Q: The target is adenosylcobinamide kinase from Veillonellaceae: MGTLIVVTGGSRSGKSEFAENLARQRSKKTVYIATAVADDEEMKARVARHQKRRPKGWQTVEAACDLPNVTAQAACKYETVLIDSLTTYAASFLYAHRHDESQDTENAALQEMHSLAKAVKTNGATVIIVTDEVGSGIVPDNAVSRAFRDVLGSMNSVLAAEADRVYLSVAGLTVDLKKISVRAEEEI

The starting minibinder is: HKTREEIEGLSDEEFDAYNRELAEEYGAEYDAAWERFKAGDQSGEVIAKLDEAFFNNLFAVALASQ

Backbone model:
């Protein structure tokens, strides 16, 4: 049985550093899955700058699509898989579905995340996924950005429900949300 | 837009700010193309501008979120 770990937080929360340190502590055989992929030189430069903080010595696999299958394959070869990030994956996903009805896009996103969770659980590796907490966004208020927040939020909800651990990073501090979470029906 | 060397030299704070500036720029490009589309200009040029601005806005937002 594989282990699914979600690390979430806002911009500059320390979430990527925590995820990288967690992966390093667990294994020397880690692969990085890069989800931001570009085809023009300015975008390539921004993607490269974004990836600059990646720990040295890790192999990198690119996945702008088909993340469940890429993750399953990586989990067969590596003890730990670090996906950074679900955020850029969601951007690629929404772009690929830009001409679909929003309900169909959301349903496809949910199915994709269930498939990803299954790919993790049916393999023996630890998979750590970095994502963004969408409630703290400083993004332009337009139809595209709202659709992005909806899709990413749906993806986060599925993965968090399936995860063995969910970490929240705020201001460089990290907590294990599943250790402290409560359900409203249990509080009455 | 910045060159490769300029982008490579940005601090984390500067990189986030640059991506937020791009998100605003591409959001404005999307809005302008959308207004043309609504006004009846549904040419291939306008549709291409909508798709390009959509893509670039999304990725600027996503990269600024890190």
């Amino acid at each position: 049985m594989g282990t699914l770990i979600v690390v979430t937080g806002g911009s500059r929360s320390g979430k990527s550093e925590f995820a990288e340190n967690l992966a390093r502590q667990r294994s020397k055989k880690t692969v990085y899955i890069a989800t931001a992929v570009a085809d023009d030189e300015e975008m390539k430069a921004r993607v490269a700058r974004h990836q600059k903080r990646r720990p040295k010595g890790w192999q990198t696999v690119e996945a702008a699509c088909d993340l469940p299958n890429v993750t399953a394959q990586a989990a067969c070869k590596y003890e730990t898989v670090l996906i950074d990030s679900l955020t850029t994956y969601a951007a690629s996903f929404l772009y690929a579905h830009r001409h679909d009805e929003s309900q169909d896009t959301e349903n496809a996103a949910l199915q994709e995340m269930h498939s990803l969770a299954k790919a993790v659980k049916t393999n023996g590796a630890t998979v750590i996924i970095v994502t963004d907490e969408v409630g703290s966004g400083i993004v332009p208020d337009n139809a595209v950005s709202r659709a992005f927040r909806d899709v990413l939020g749906s993806m986060n909800s599925v993965l968090a429900a399936e995860a063995d651990r969910v970490y929240l990073s705020v201001a460089g501090l990290t907590v294990d949300l599943k250790k402290i979470s409560v359900r409203a029906e249990e509080e009455i | 837009h910045k060159t490769r060397e300029e982008i490579e030299g940005l601090s984390d704070e500067e990189f986030d700010a640059y991506n937020r500036e791009l998100a605003e720029e591409y959001g404005a490009e999307y809005d302008a193309a959308w207004e043309r589309f609504k006004a009846g200009d549904q040419s291939g040029e306008v549709i291409a501008k909508l798709d390009e601005a959509f893509f670039n806005n999304l990725f600027a937002v996503a990269l600024a979120s890190q």

A: All structures and binding outcomes here are computational predictions, and none has been measured.

Q: Does D16->Y in the binder compromise recognition of the target?

A: No, predicted recognition is essentially unaffected. D16 forms a salt bridge with target R12, whereas the tyrosine rests against target S11. That bridge appears dispensable, and the parent stays.

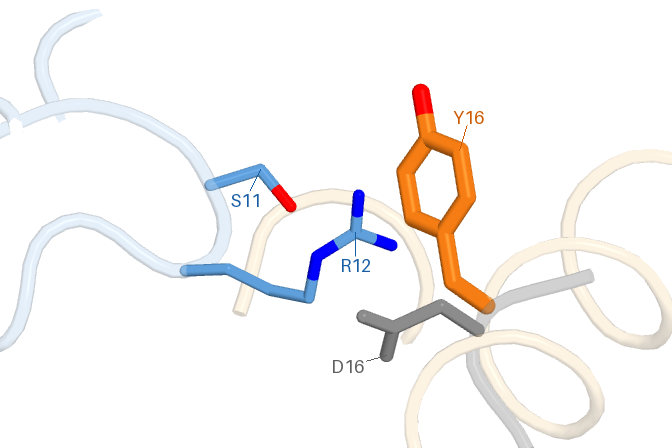
D16->Y beside target S11 and R12, with the old side chain gray, the new one orange and target residues blue. Only one of the repeated predictions is pictured each time, with dashes for its possible hydrogen bonds; the text follows the consensus of the predictions, so the two can differ.

Q: Does F55->Y make it a weaker binder?

A: No, a stronger one in the predictions. The ring in helix 3 keeps its contact with target Y95 and now also reaches target M43, which may explain the gain. Y55 is carried forward.

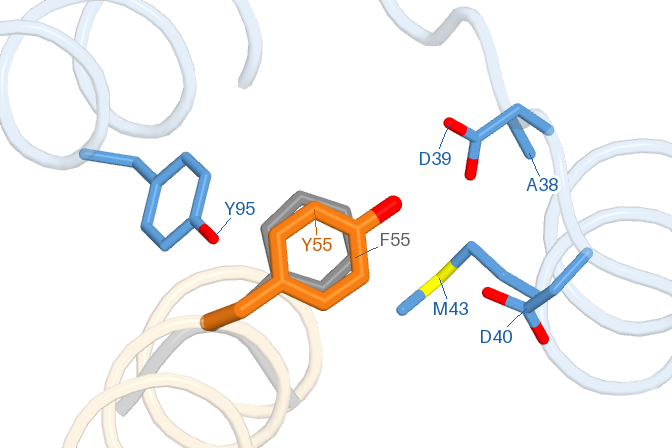
F55->Y with target M43, Y95 and nearby residues.

Q: If the binder carried L63->F, would binding get stronger?

A: Yes, it is expected to. The leucine, late in helix 3, touches target R46 and H50. Phenylalanine keeps those and adds M43, V47 and T88, so the larger ring probably fills this partly hydrophobic site better. This variant becomes the parent.

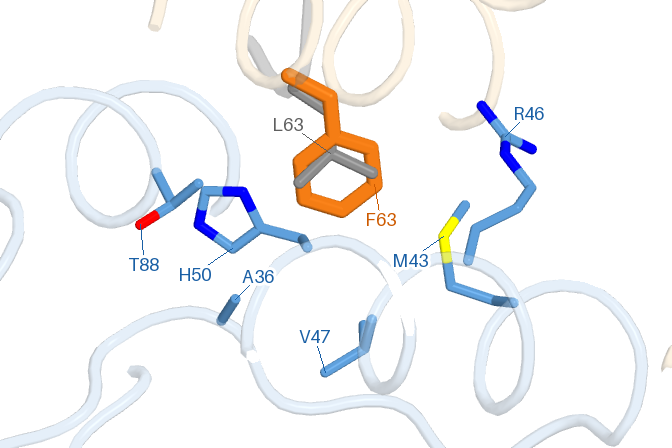
L63->F among target M43, R46, V47, H50 and T88.

Q: Do N19->D, N56->D and Q66->M together compromise recognition?

A: Yes, predicted recognition is severely compromised. Binder D19 gains a salt bridge to target R46 and a hydrogen bond to H50, but position 56 loses its hydrogen bond to R46. Methionine at the binder's tip cannot make glutamine's hydrogen bonds to target H50 and S85. These losses may outweigh the new bridge, though no single change can be blamed. The parent stays.

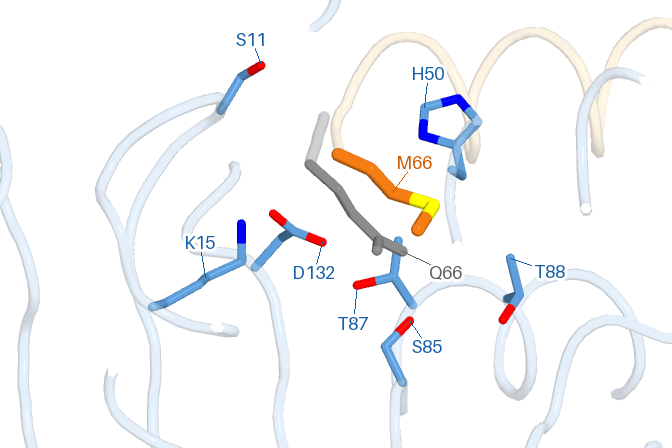
Q66->M near target S11, H50, S85 and T87.

Q: Do F15->L, N19->D and F63->V make it a weaker binder?

A: Yes, far weaker by prediction, so none is kept. Binder D19 again pairs with target R46, but L15 loses the ring's contact with that arginine. Binder V63 touches only target H50, giving up M43, R46, V47 and T88. Removing both rings plausibly leaves this region underfilled.

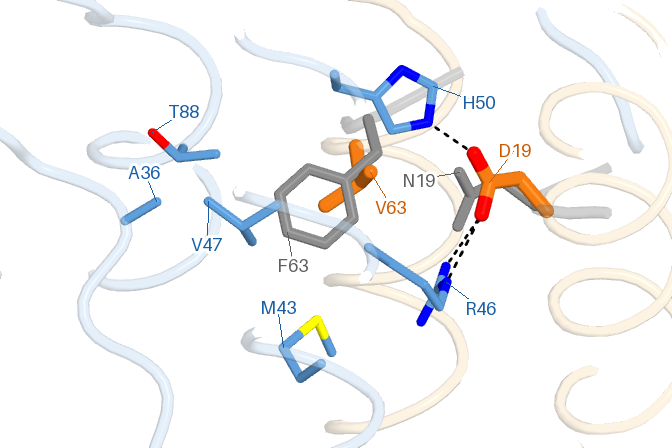
F63->V and N19->D around target M43, R46, H50 and T88.

Q: With Y55->E, N56->D and L58->F, would binding get stronger?

A: No, it is predicted to weaken sharply, and the parent stays. The variant has no reliable modelled placement, so its contacts are unknown. In the parent, Y55 lies against target M43 and Y95, N56 bonds to R46, and L58 meets L94, Y95, V144 and F148. Added charge or crowding on this largely hydrophobic face could be responsible.

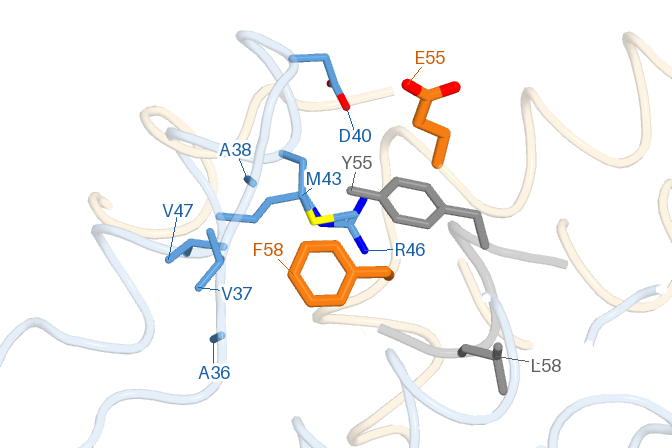
L58->F and Y55->E, laid onto the parent's pose, near target D40, M43 and R46.

Q: Do N57->T, L58->A and V61->Y compromise recognition?

A: No, predicted recognition improves. Binder T57 stays against target V144 but drops the hydrogen bonds to N142 and S145, while A58 trades leucine's broad contacts for target A91. Where valine touched target I138 and F148, Y61 spreads across P140, S145, F148 and R149, hydrogen-bonding to R149. The smaller neighbours may make room for the ring, but the credit belongs to the set, which is carried forward.

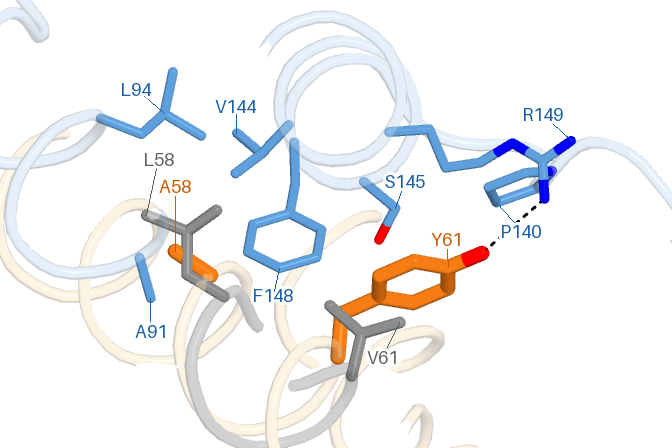
V61->Y and L58->A with target A91, P140, S145, F148 and R149.

Q: Does D51->F make it a weaker binder?

A: Yes, weaker in the model. The aspartate in helix 3 forms a salt bridge with target R98. Phenylalanine lies against R98 and H99 but cannot pair with the charge, a likely cost. Farther off, binder I7 and E8 lose their backbone hydrogen bonds to target R49. D51 stays.

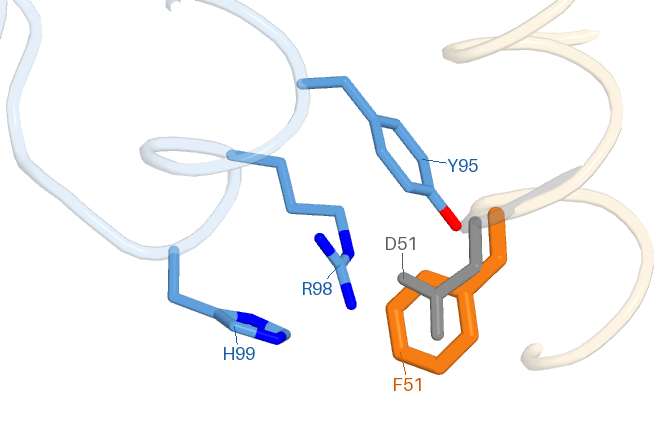
D51->F beside target Y95, R98 and H99.

Q: If the binder carried E13->Y, would binding get stronger?

A: No, predicted binding stays about the same. This helix 2 glutamate only grazes target R12, and tyrosine finds no lasting partner, so the position seems peripheral. The parent is retained.

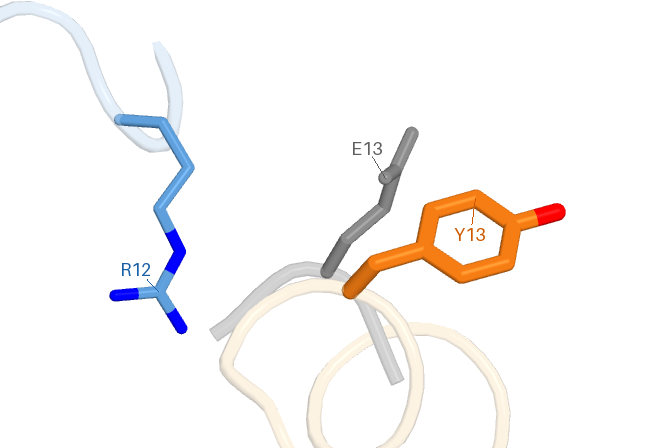
E13->Y near target R12.

Q: Do F54->L, T57->D and F63->Y compromise recognition?

A: Yes, heavily, according to the predictions. Binder F54 nestles among target L94, Y95, R98 and V144, which leucine hardly reaches. Binder D57 sets a charge against hydrophobic V144, and Y63 keeps target R46 and T88 but loses A36 and M43. Each could contribute, and none is kept.

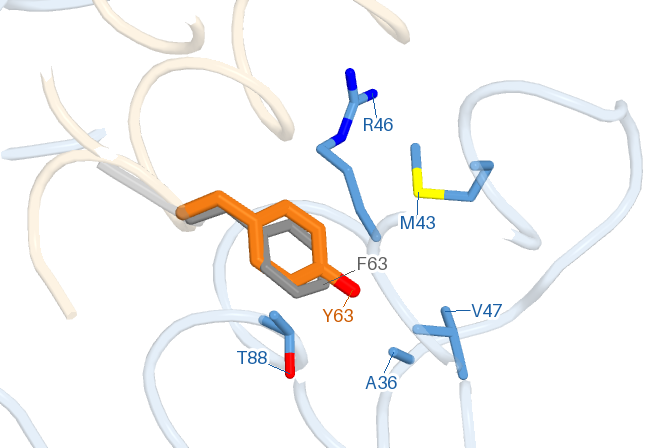
F63->Y among target A36, M43, R46 and T88.

Q: Does I7->F make it a weaker binder?

A: No, modelled binding is about unchanged. In helix 1, isoleucine touches target A45 and makes a backbone hydrogen bond to R49. Phenylalanine lies along E42, A45 and R46 instead. The extra bulk brings no clear benefit, so I7 stays.

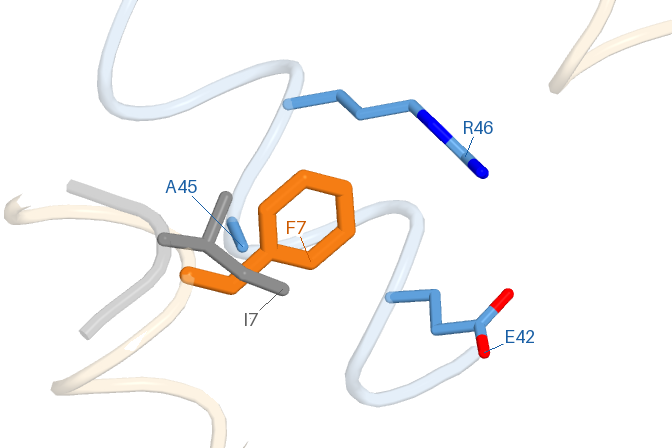
I7->F against target E42, A45 and R46.

Q: With I7->E, D31->N and Y55->L, would binding get stronger?

A: No, it is expected to weaken, leaving the parent in place. Binder E7 keeps the backbone bond to target R49 but loses A45. Position 31 shifts its hydrogen bond from the backbone of target A143 to that of D141. Binder L55 retains target Y95 but loses M43, which fits the earlier benefit of tyrosine without isolating the cause.

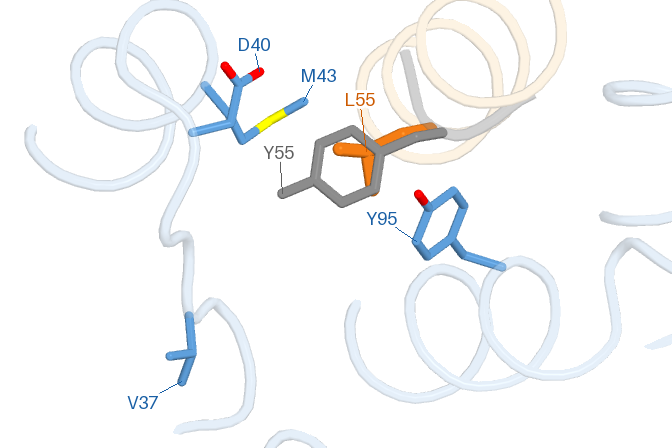
Y55->L with target M43 and Y95.

Q: Does A62->V compromise recognition?

A: Yes, predicted recognition suffers, so A62 stays. Both side chains touch target T87, T88 and F148, but with valine, binder Y55 loses target M43 and A58 loses A91. The branched side chain may be too large here, nudging helix 3 out of place.

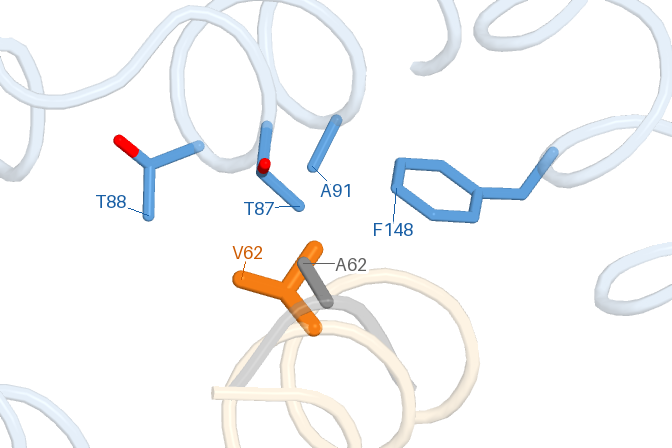
A62->V among target T87, T88, A91 and F148.

Q: Does D51->M make it a weaker binder?

A: Yes, it is computed to be weaker and is not kept. Methionine gives up the salt bridge and only brushes target Y95 and R98. As with phenylalanine, the backbone bonds from binder I7 and E8 to target R49 also disappear. Both results suggest that hydrophobic bulk cannot replace this charge.

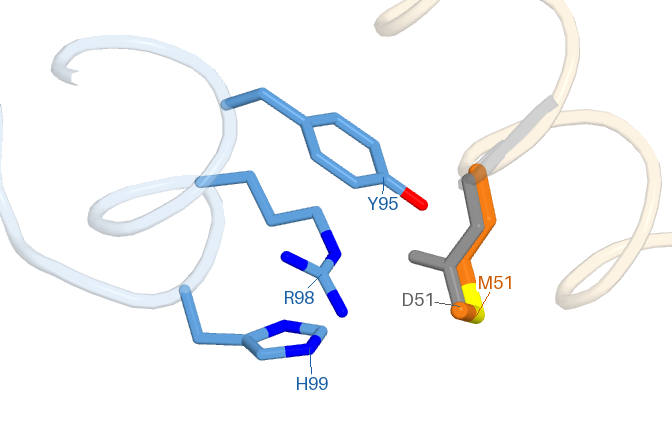
D51->M beside target Y95, R98 and H99.

Q: With S11->T, F15->L and T57->N, would binding get stronger?

A: No, predicted binding falls steeply, and the parent stands. The binder's loop loses its backbone hydrogen bond from position 11 to target R49, and L15 loses target R46. Binder N57 regains a hydrogen bond to target S145, apparently without compensating. Both variants containing F15->L fare poorly, though it never appears alone.

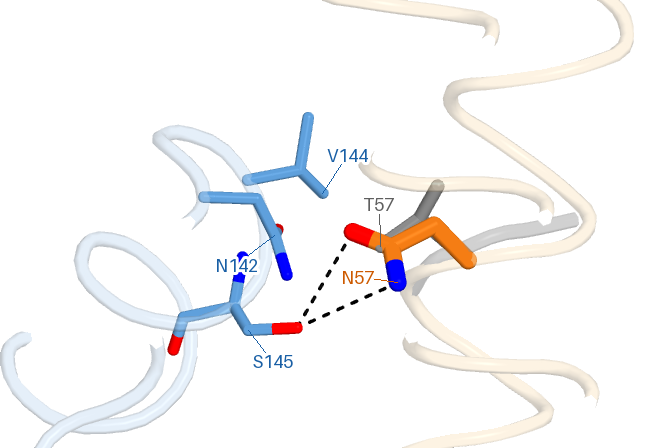
T57->N near target N142, V144 and S145.

Q: Which design comes out best?

A: The one carrying F55->Y, N57->T, L58->A, V61->Y and L63->F. It is predicted to bind far better than the start, with a confidently modelled interface: HKTREEIEGLSDEEFDAYNRELAEEYGAEYDAAWERFKAGDQSGEVIAKLDEAFYNTAFAYAFASQ

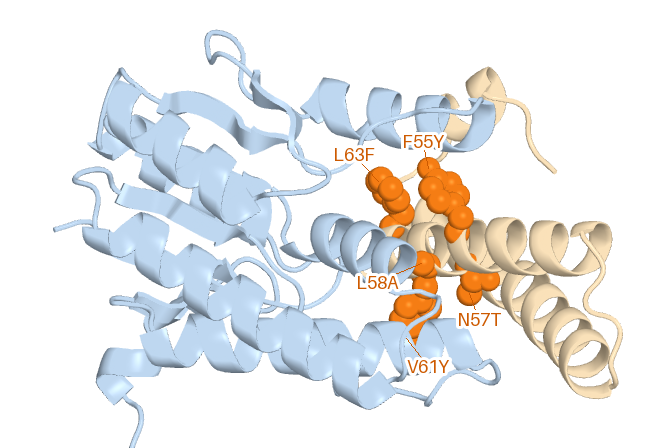
The final complex, with the target pale blue, the binder pale orange and side chains that differ from the start as orange spheres.

Q: What does this target want from a binder?

A: The predictions favor an aromatic face on helix 3. Single changes support Y55 against target M43 and Y95, and F63 against M43, R46 and T88. Binder Y61, reaching target F148 and R149, is favored together with the smaller T57 and A58. Position 62 prefers alanine to valine, and position 51 favors aspartate opposite target R98.

Binder F15 on target R46 and R49, F54 among L94, Y95 and V144, and Q66 bonding to S85 look worth keeping, though they change only in combinations. Binder F59 also sits in the interface but is untested. Aromatics at positions 7, 13 and 16 bring no clear predicted gain.

The predictions argue against hydrophobic replacements for D51 and extra bulk at 62. Less directly, they disfavor shrinking the interface rings or adding acidic side chains at 55 to 57.